Side-chain swaps in a minibinder against a DUF1266 domain-containing protein

The target was a DUF1266 domain-containing protein from Bacteroidota.

Target sequence: MLKELKSNSESYIVTCKQLWEAKIEPFEYLDYKPELQKKLEGIALNHKNQNRLSDFYQYLQEGQYWINLWTAYFLLEVFELKESDKLLGLNNEAGIIDFCFETVERNQPYLKKIIAKSNCEKWIKKKNDIQH

Starting binder sequence: MSEEAKKMLKELARLLSQLTPNNPEYEEYFREAKALLEEMIAAGILTPEEAEAYRRRLIIIRIFYEEMKKDQ

Computed backbone of the complex, before any changes:
Amino acid sequence: MLKELKSNSESYIVTCKQLWEAKIEPFEYLDYKPELQKKLEGIALNHKNQNRLSDFYQYLQEGQYWINLWTAYFLLEVFELKESDKLLGLNNEAGIIDFCFETVERNQPYLKKIIAKSNCEKWIKKKNDIQH
Amino acid sequence: MSEEAKKMLKELARLLSQLTPNNPEYEEYFREAKALLEEMIAAGILTPEEAEAYRRRLIIIRIFYEEMKKDQ
């Protein structure tokens, strides 16, 4: 358990750092994803498949390398979240879905690339239509 | 939740926010956060699920700290 937690968390932050160094932002590529982004998505999928949701949403606490924004994106895209799911250990009373939307909305203006900002805005609208 | 429990959660959040690679007092804050968490667990103000989530959060925080320190 601890060894697996360390391996998963290290690979996630390292891959986020690599994306940052490559100047690839969250939401920049929604259709034809770079290999580094596919790798990051694979790490998120591994967390889902291993029932490690509570480990994964803890990554929302970290703003460096856009870790929080990548994490919010994957939580909403990859995990099959329910409105009853809570952020235990981060904010025990907060729903994960609402927190992730808030995280994306708060950070969208600070994306540097126009295409990332635009894709993020479109993605928020699409997700709100589906969720609501 | 009691006012005492709310104060402990607020203090824990404050301590956790200080656990960054740029904090020269990181080890002191980490020790204080861990001690407060264990006190909160012993006092029974966290469910077993909440307690486990906070314990795993501390582990993840240290993992990120170690990785980010490599950039220093």

All structures and changes in binding described here were predicted by computation, and none was checked by experiment.

The first design, E49T/D71G, had a negative predicted effect relative to the starting binder, which remained the parent sequence. Both swaps lay in binder helix 3. Threonine, like the glutamate before it, only grazed target Leu88, while glycine gave up a salt bridge to target Lys17 and a hydrogen bond to Tyr65. That loss, together with glycine's poor support for a helix, offered a plausible explanation.

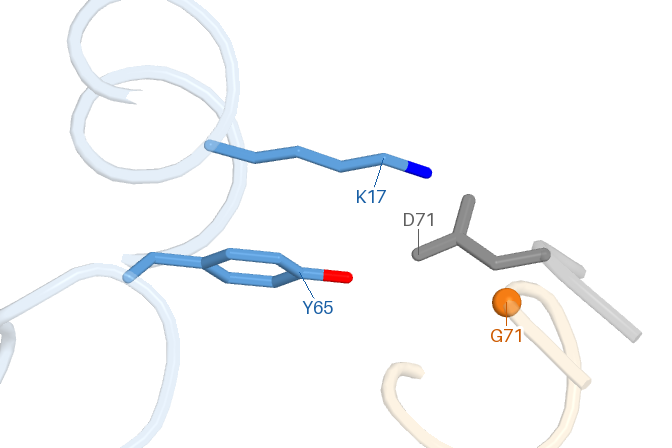
D71G beside target Lys17 and Tyr65, with the old side chain in gray, the new one in orange and target residues in blue. Dashes in these pictures mark polar contacts in a single prediction; the text goes by what most predictions agree on, which may be fewer bonds.

With A53V/M68Y, predicted affinity decreased sharply. Binder Ala53 had rested against target Leu88, and Met68 against Ile13, Glu62 and Gln64. The bulkier, less adaptable replacements may have crowded these sites, but the complex could not be modelled reliably enough to tell.

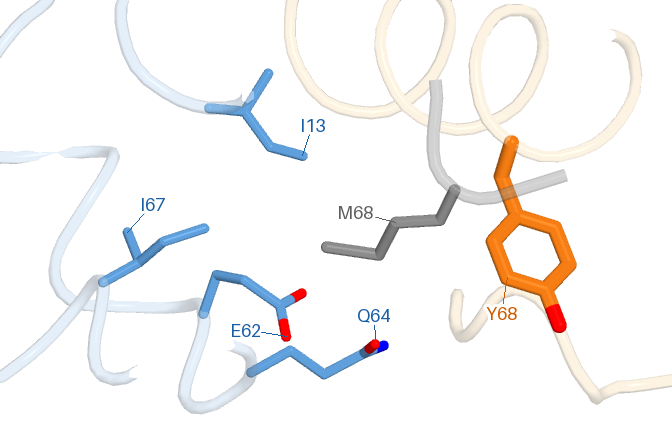
M68Y laid onto the parent's pose, with target Ile13, Glu62, Gln64 and Ile67.

R57V/I59F was predicted to diminish binding greatly. Binder Arg57 had reached along target Gln58, Gln61 and Leu90, hydrogen bonding to Gln61 and the Gly89 backbone, while Ile59 had met target Leu2 and Leu5. Valine has neither the length nor the polar groups of arginine, although no trustworthy binding geometry emerged to show which swap mattered more.

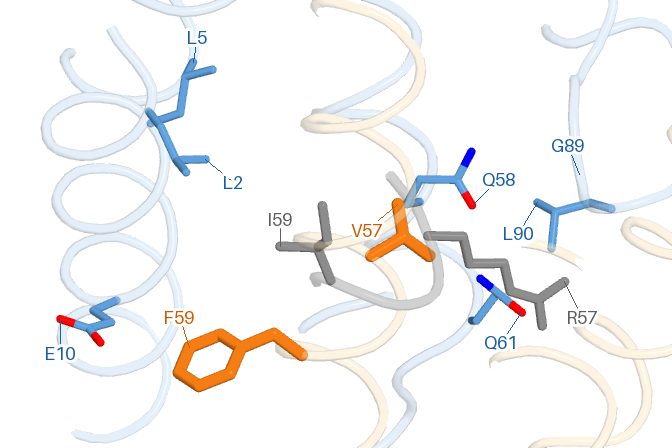
R57V/I59F with nearby target residues, including Leu2, Leu5, Gln58, Gln61 and Gly89.

For A53W/I60F, the predicted effect was strongly negative. Binder Ile60 had nestled among target Leu5, Asp55, Gln58 and Tyr59, whereas phenylalanine found no lasting partner. Trp53 left target Leu88 and merely brushed Gln58. The binder shifted and its Arg57 lost its hydrogen bonds, suggesting that one or both rings were too large for the original fit.

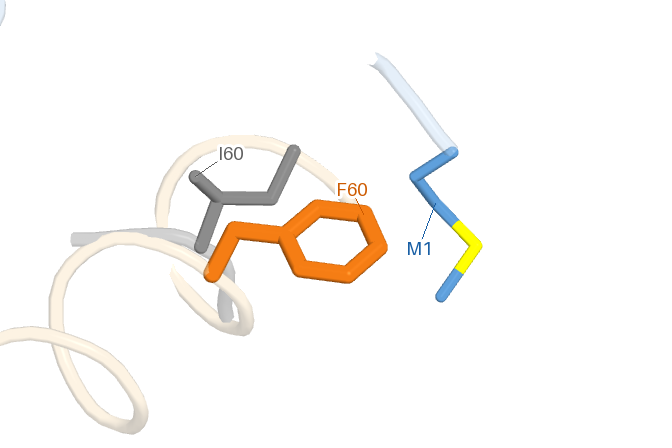
I60F and target Met1, with the parent binder laid onto the new pose.

The R57S/E67K design brought a large decrease in predicted affinity. Serine was too short to reproduce binder Arg57's contacts, and lysine reversed the charge of a residue that had lain against target Ile13 and Val14, near the positive Lys17. Either could have hurt, and the placement of the binder was too uncertain to separate them.

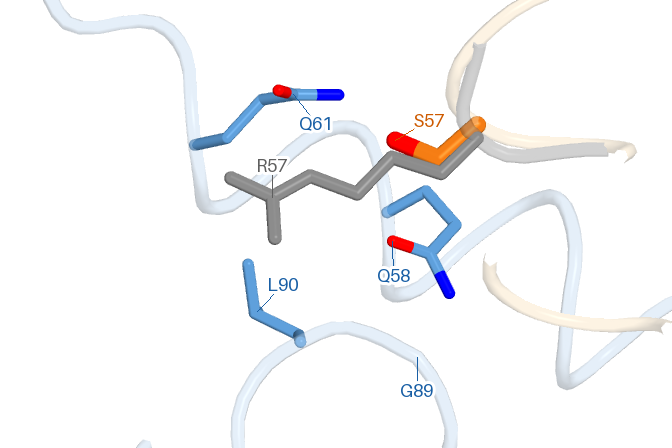
R57S laid onto the parent's pose, with target Gln58, Gln61, Gly89 and Leu90.

Y54F/F64T was predicted to diminish binding. Binder Tyr54 had touched target Gly89, but phenylalanine made no persistent contact. Binder Phe64 had covered target Ile13, Tyr59, Glu62 and Ile67, while the more polar threonine lay against Gln64 and Tyr65 in a shifted complex. Leaving the nonpolar surface around Ile13 may have been part of the cost.

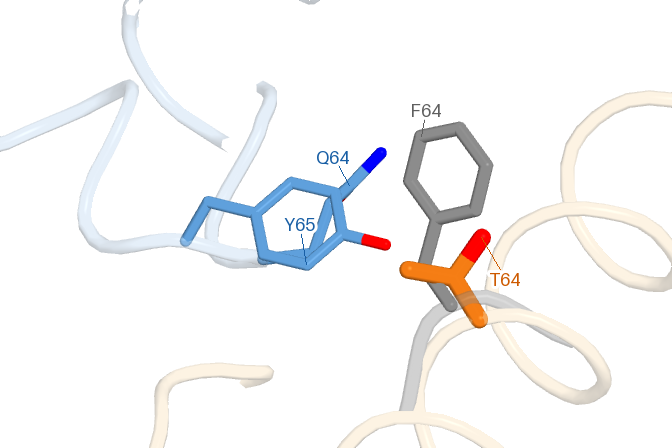
F64T with target Gln64 and Tyr65, the parent binder laid onto the new pose.

E50F/R56L left predicted affinity about the same, and the starting binder stayed the parent sequence. Binder Glu50 had hydrogen bonded to target Asn92. Arg56 had touched target Met1 and formed a salt bridge with Asp55, although it also sat near the like-charged Arg52. Neither replacement held a contact, and the binder docked differently, so the contacts did not explain the neutral result.

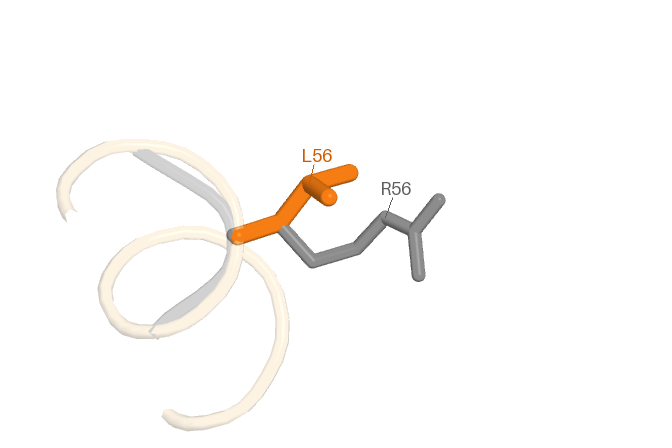
R56L with the parent binder laid onto the new pose and no target residue close enough to draw.

The predicted effect of L46Q/E67D was negative. Binder position 46, in a loop, stayed clear of the target with either residue. At position 67, the shorter aspartate kept target Ile13 but lost Val14, and the hydrogen bond from binder Arg57 to target Gln61 also disappeared. Glutamate's extra reach may have been useful, though an effect on the loop could not be excluded.

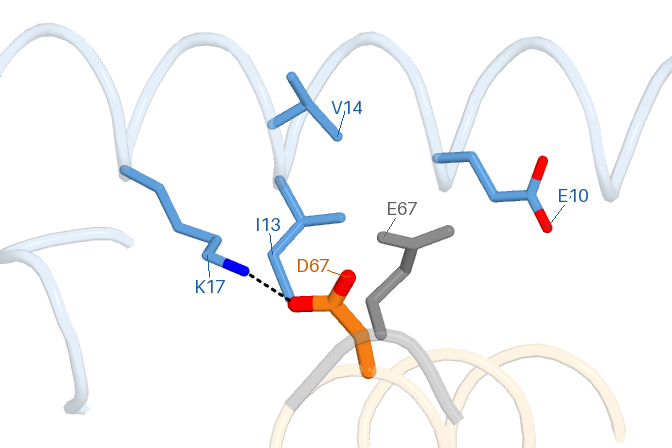
E67D with target Glu10, Ile13, Val14 and Lys17.

The single swap Y54Q was predicted to boost binding, and this design became the parent sequence. Where tyrosine had leaned on target Gly89, glutamine hydrogen bonded to the backbone of Leu88. Binder Leu9 gained contact with target Leu90, and Arg56 with Glu4 and Leu5, although Arg57 lost its bond to Gly89. A slim, flexible amide apparently suited this target loop better than a ring did.

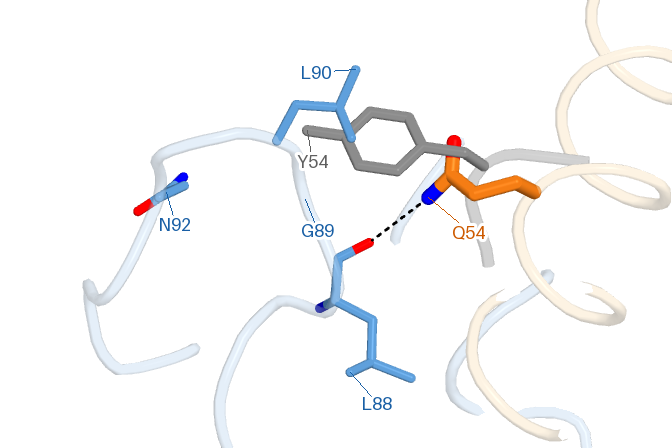
Y54Q with target Leu88, Gly89, Leu90 and Asn92.

Predicted affinity decreased with L9A/F64W. Alanine, in binder helix 1, scarcely reached target Leu90, against which leucine had fitted. Trp64 retained phenylalanine's contacts with target Ile13, Tyr59, Glu62 and Ile67 and hydrogen bonded to Ser9. Those bonds evidently did not compensate for the trimmed leucine, the larger ring, or both.

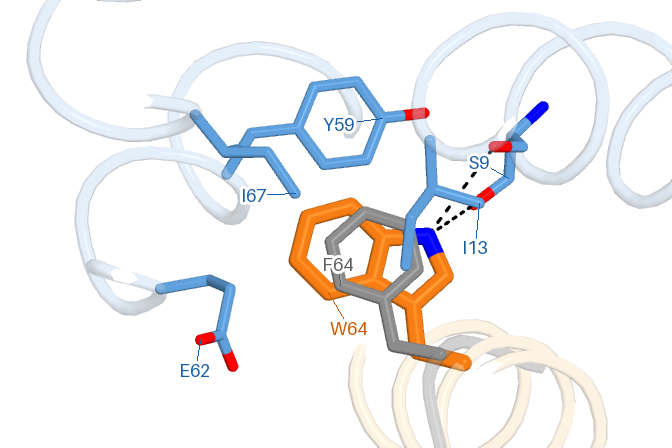
F64W with target Ser9, Ile13, Tyr59, Glu62 and Ile67.

K10L/Q54Y had a strongly negative predicted effect. Binder position 10 had no stable partner before or after. Restoring tyrosine exchanged the hydrogen bond to target Leu88 for the old contact with Gly89, and binder Leu9 parted from target Leu90. This largely undid the changes seen with Y54Q, although the contacts did not account for the size of the drop.

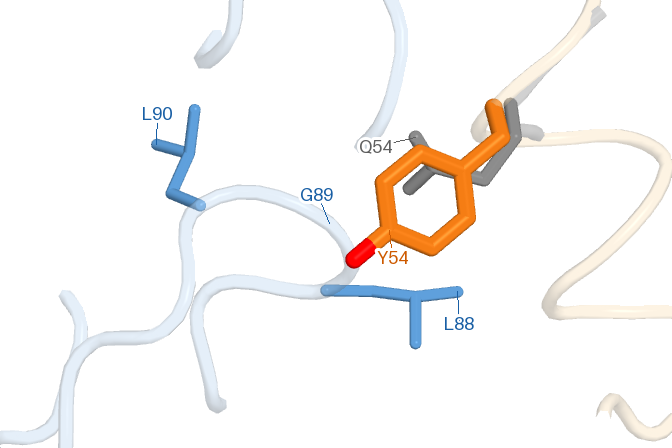
Q54Y with target Leu88, Gly89 and Leu90.

K7R/Q54Y was likewise predicted to diminish binding markedly. Neither lysine nor arginine at binder position 7 engaged the target. Tyr54 again settled on target Gly89, the binder moved, and its Leu9 and Arg56 lost target Leu90 and Glu4, respectively. A similar result with a different companion swap pointed toward the tyrosine.

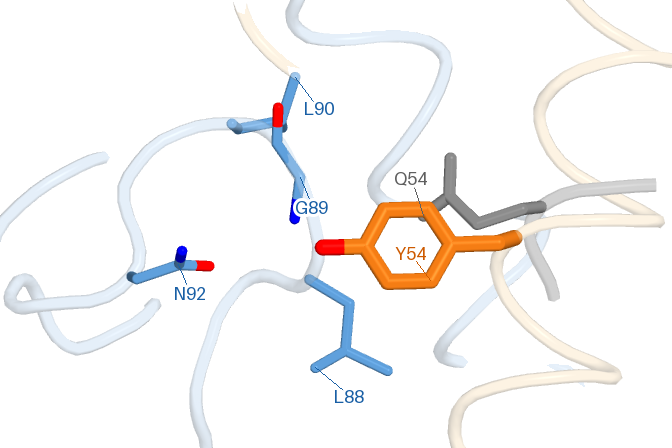
Q54Y with target Leu88, Gly89, Leu90 and Asn92.

With E52H/F64V, predicted affinity increased, and both swaps passed into the parent sequence. Binder Glu52 had only skimmed target Met1, but histidine hydrogen bonded to Asp55, a carboxylate that glutamate would tend to repel. Val64 kept target Ile13 and Glu62 and added Gln64, giving up Ser9, Tyr59 and Ile67. Binder Arg56 moved from target Glu4 and Leu5 to hydrogen bond with Ser9 and the Asp55 backbone. The smaller valine may have let the helix settle differently, but neither swap was tested alone.

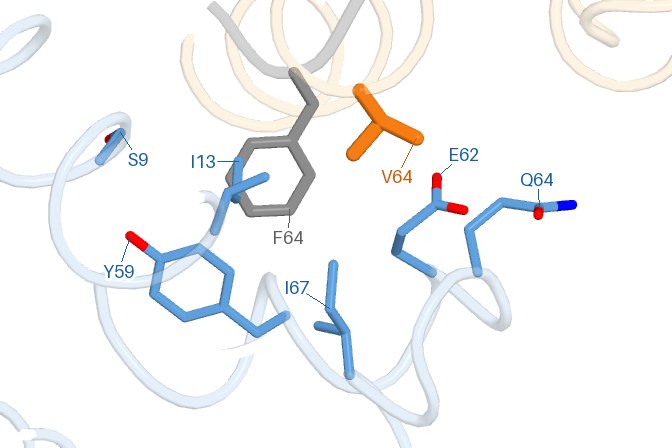
F64V with target Ser9, Ile13, Tyr59, Glu62, Gln64 and Ile67.

K10D/M68V made little difference to predicted binding and was not retained. Binder Asp10 came just within reach of target Asn91, where lysine had made no contact. Val68 kept methionine's contact with target Gln64 but lost Tyr65, and binder Glu67 lost target Val14. Position 68 thus seemed able to accept a smaller nonpolar residue.

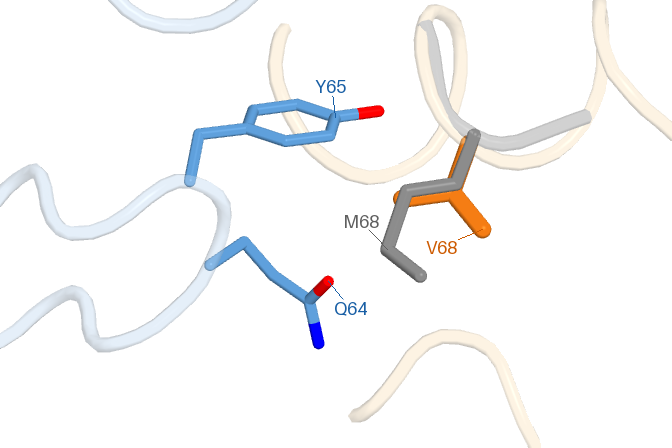
M68V with target Gln64 and Tyr65.

For Q54Y/R56E, predicted affinity fell steeply. Binder Arg56 had hydrogen bonded to target Ser9, Tyr59 and the Asp55 backbone, whereas glutamate held no partner and the binder adopted another orientation. Gln54 had by then only grazed target Leu90, and tyrosine only grazed Gln61. Repulsion between the new glutamate and target Asp55 was plausible, but Q54Y had already accompanied large predicted losses.

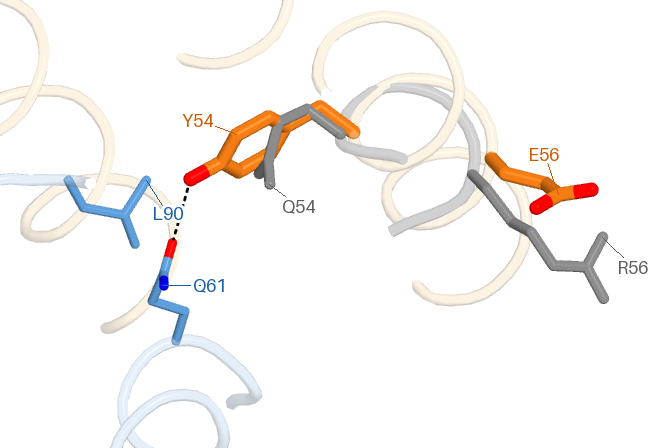
Q54Y/R56E with target Gln61 and Leu90, the parent binder laid onto the new pose.

The predicted effect of E25R/I59L was neutral, so the parent sequence stood. Binder position 25, in a loop, was out of contact with either charge. Leu59 touched target Lys6, whereas Ile59 had no consistent partner in this parent, but the added contact brought no evident benefit.

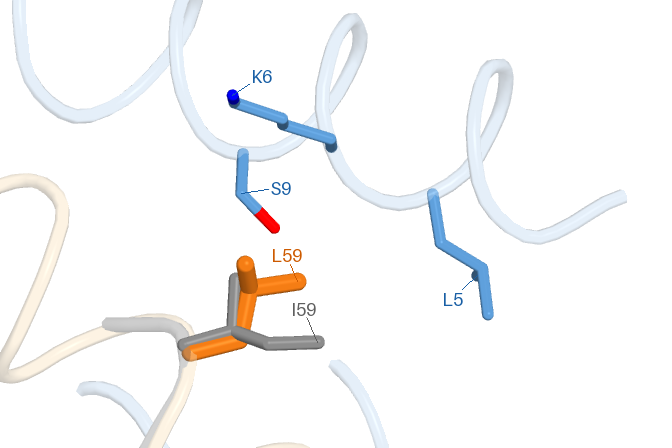
I59L with target Leu5, Lys6 and Ser9.

L12R/V64Y was predicted to diminish binding substantially. Tyr64 hydrogen bonded to target Glu62 and met Gln64, Tyr65 and Ile67, but lost valine's contact with Ile13. The binder shifted, separating its Ile60 from target Gln58. The ring may have displaced the helix. Alternatively, although binder position 12 touched the target in neither form, a charge in place of leucine may have disturbed the binder's own fold.

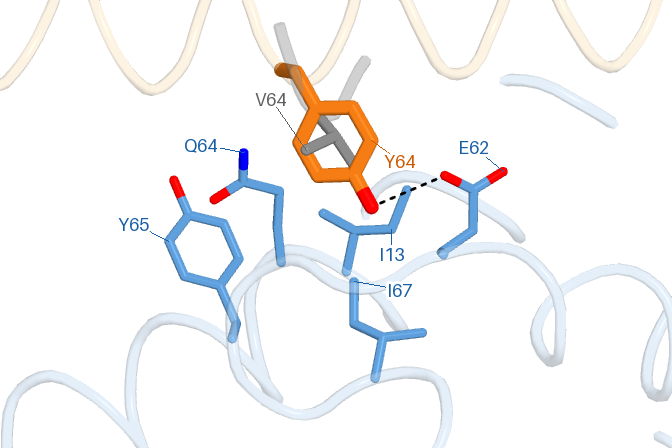
V64Y with target Ile13, Glu62, Gln64, Tyr65 and Ile67.

On its own, I59L left predicted affinity essentially unchanged and was not carried forward. Binder Leu59 again reached target Lys6, which isoleucine had not. The two similarly sized aliphatic residues appeared interchangeable here.

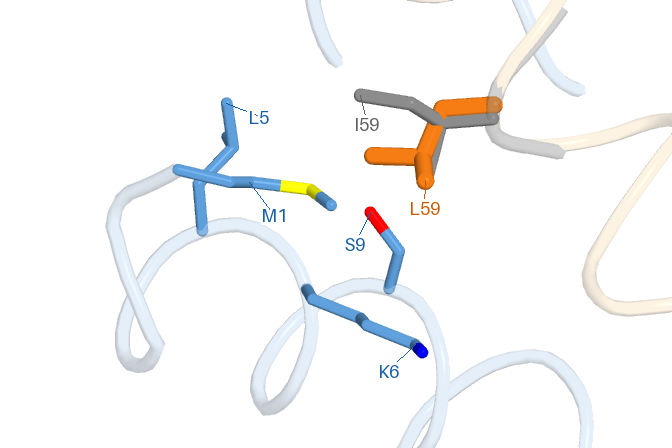
I59L with target Met1, Leu5, Lys6 and Ser9.

E49F/R56Q had a positive predicted effect and became the parent sequence. Binder Phe49 lay against target Ser54 and Leu88, offering a nonpolar face where glutamate had hardly made contact. Gln56 gave up arginine's hydrogen bonds to target Ser9 and Tyr59, but kept the bond to the Asp55 backbone, added contact with Leu5 and placed no positive charge beside Arg52. Binder Arg55 and Ile59 also gained target Leu2 and Leu5, respectively. Better nonpolar contact and relief of repulsion could both have contributed.

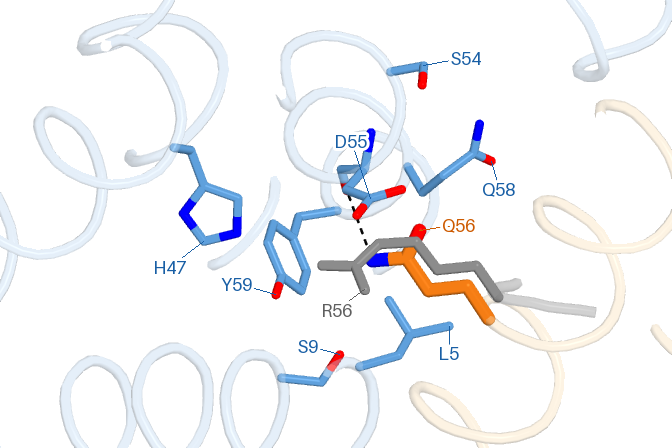
R56Q with nearby target residues, including Leu5, Ser9, Asp55, Gln58 and Tyr59.

That design was the best overall. It carried E49F/E52H/Y54Q/R56Q/F64V, had a confidently modelled interface and was predicted to bind far better than the starting binder.

Final binder sequence: MSEEAKKMLKELARLLSQLTPNNPEYEEYFREAKALLEEMIAAGILTPFEAHAQRQRLIIIRIVYEEMKKDQ

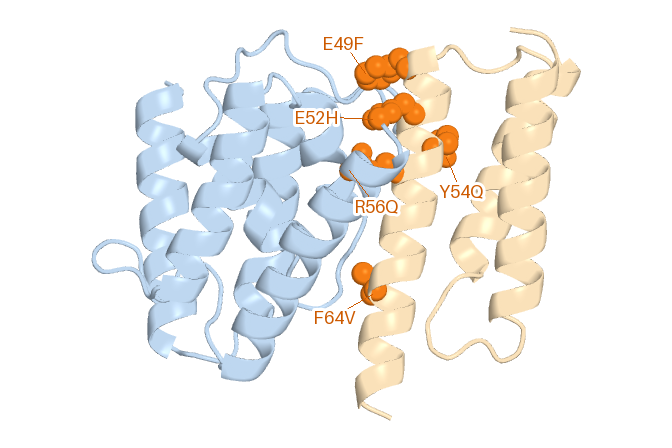
The final complex, with the target in pale blue, the binder in pale orange and side chains that differ from the start as orange spheres.

Taken together, the predictions favored an interface carried by binder helix 3, with aliphatic side chains along its middle. Ile59 met target Leu5 and Lys6, and leucine served about equally well. Ile60, Ile63 and Val64 gathered around target Ile13, with Ile60 also reaching Gln58 and Tyr59. Toward the start of the helix, the favored design had an aromatic residue at 49 against target Leu88, and hydrogen-bonding residues without negative charge, His52 and Gln56, facing target Asp55. The long side chains of Arg55 and Arg57 reached target Leu2 and Gln61. At the far end, binder Met68 met target Gln64, and the acidic Glu67 and Asp71 paired with target Lys17. Glutamine was preferred to tyrosine at binder position 54, although it made no firm contact in the final complex.

The predictions disfavored tyrosine at binder position 54, short residues at 57, glutamate at 56, and shortening or removing the acids at 67 and 71. They also went against designs that enlarged 53 or introduced new rings at 59, 60, 64 or 68. Only the preference at 54 and the tolerance at 59 rested on single swaps, and the other lessons were inferred from swaps made in pairs.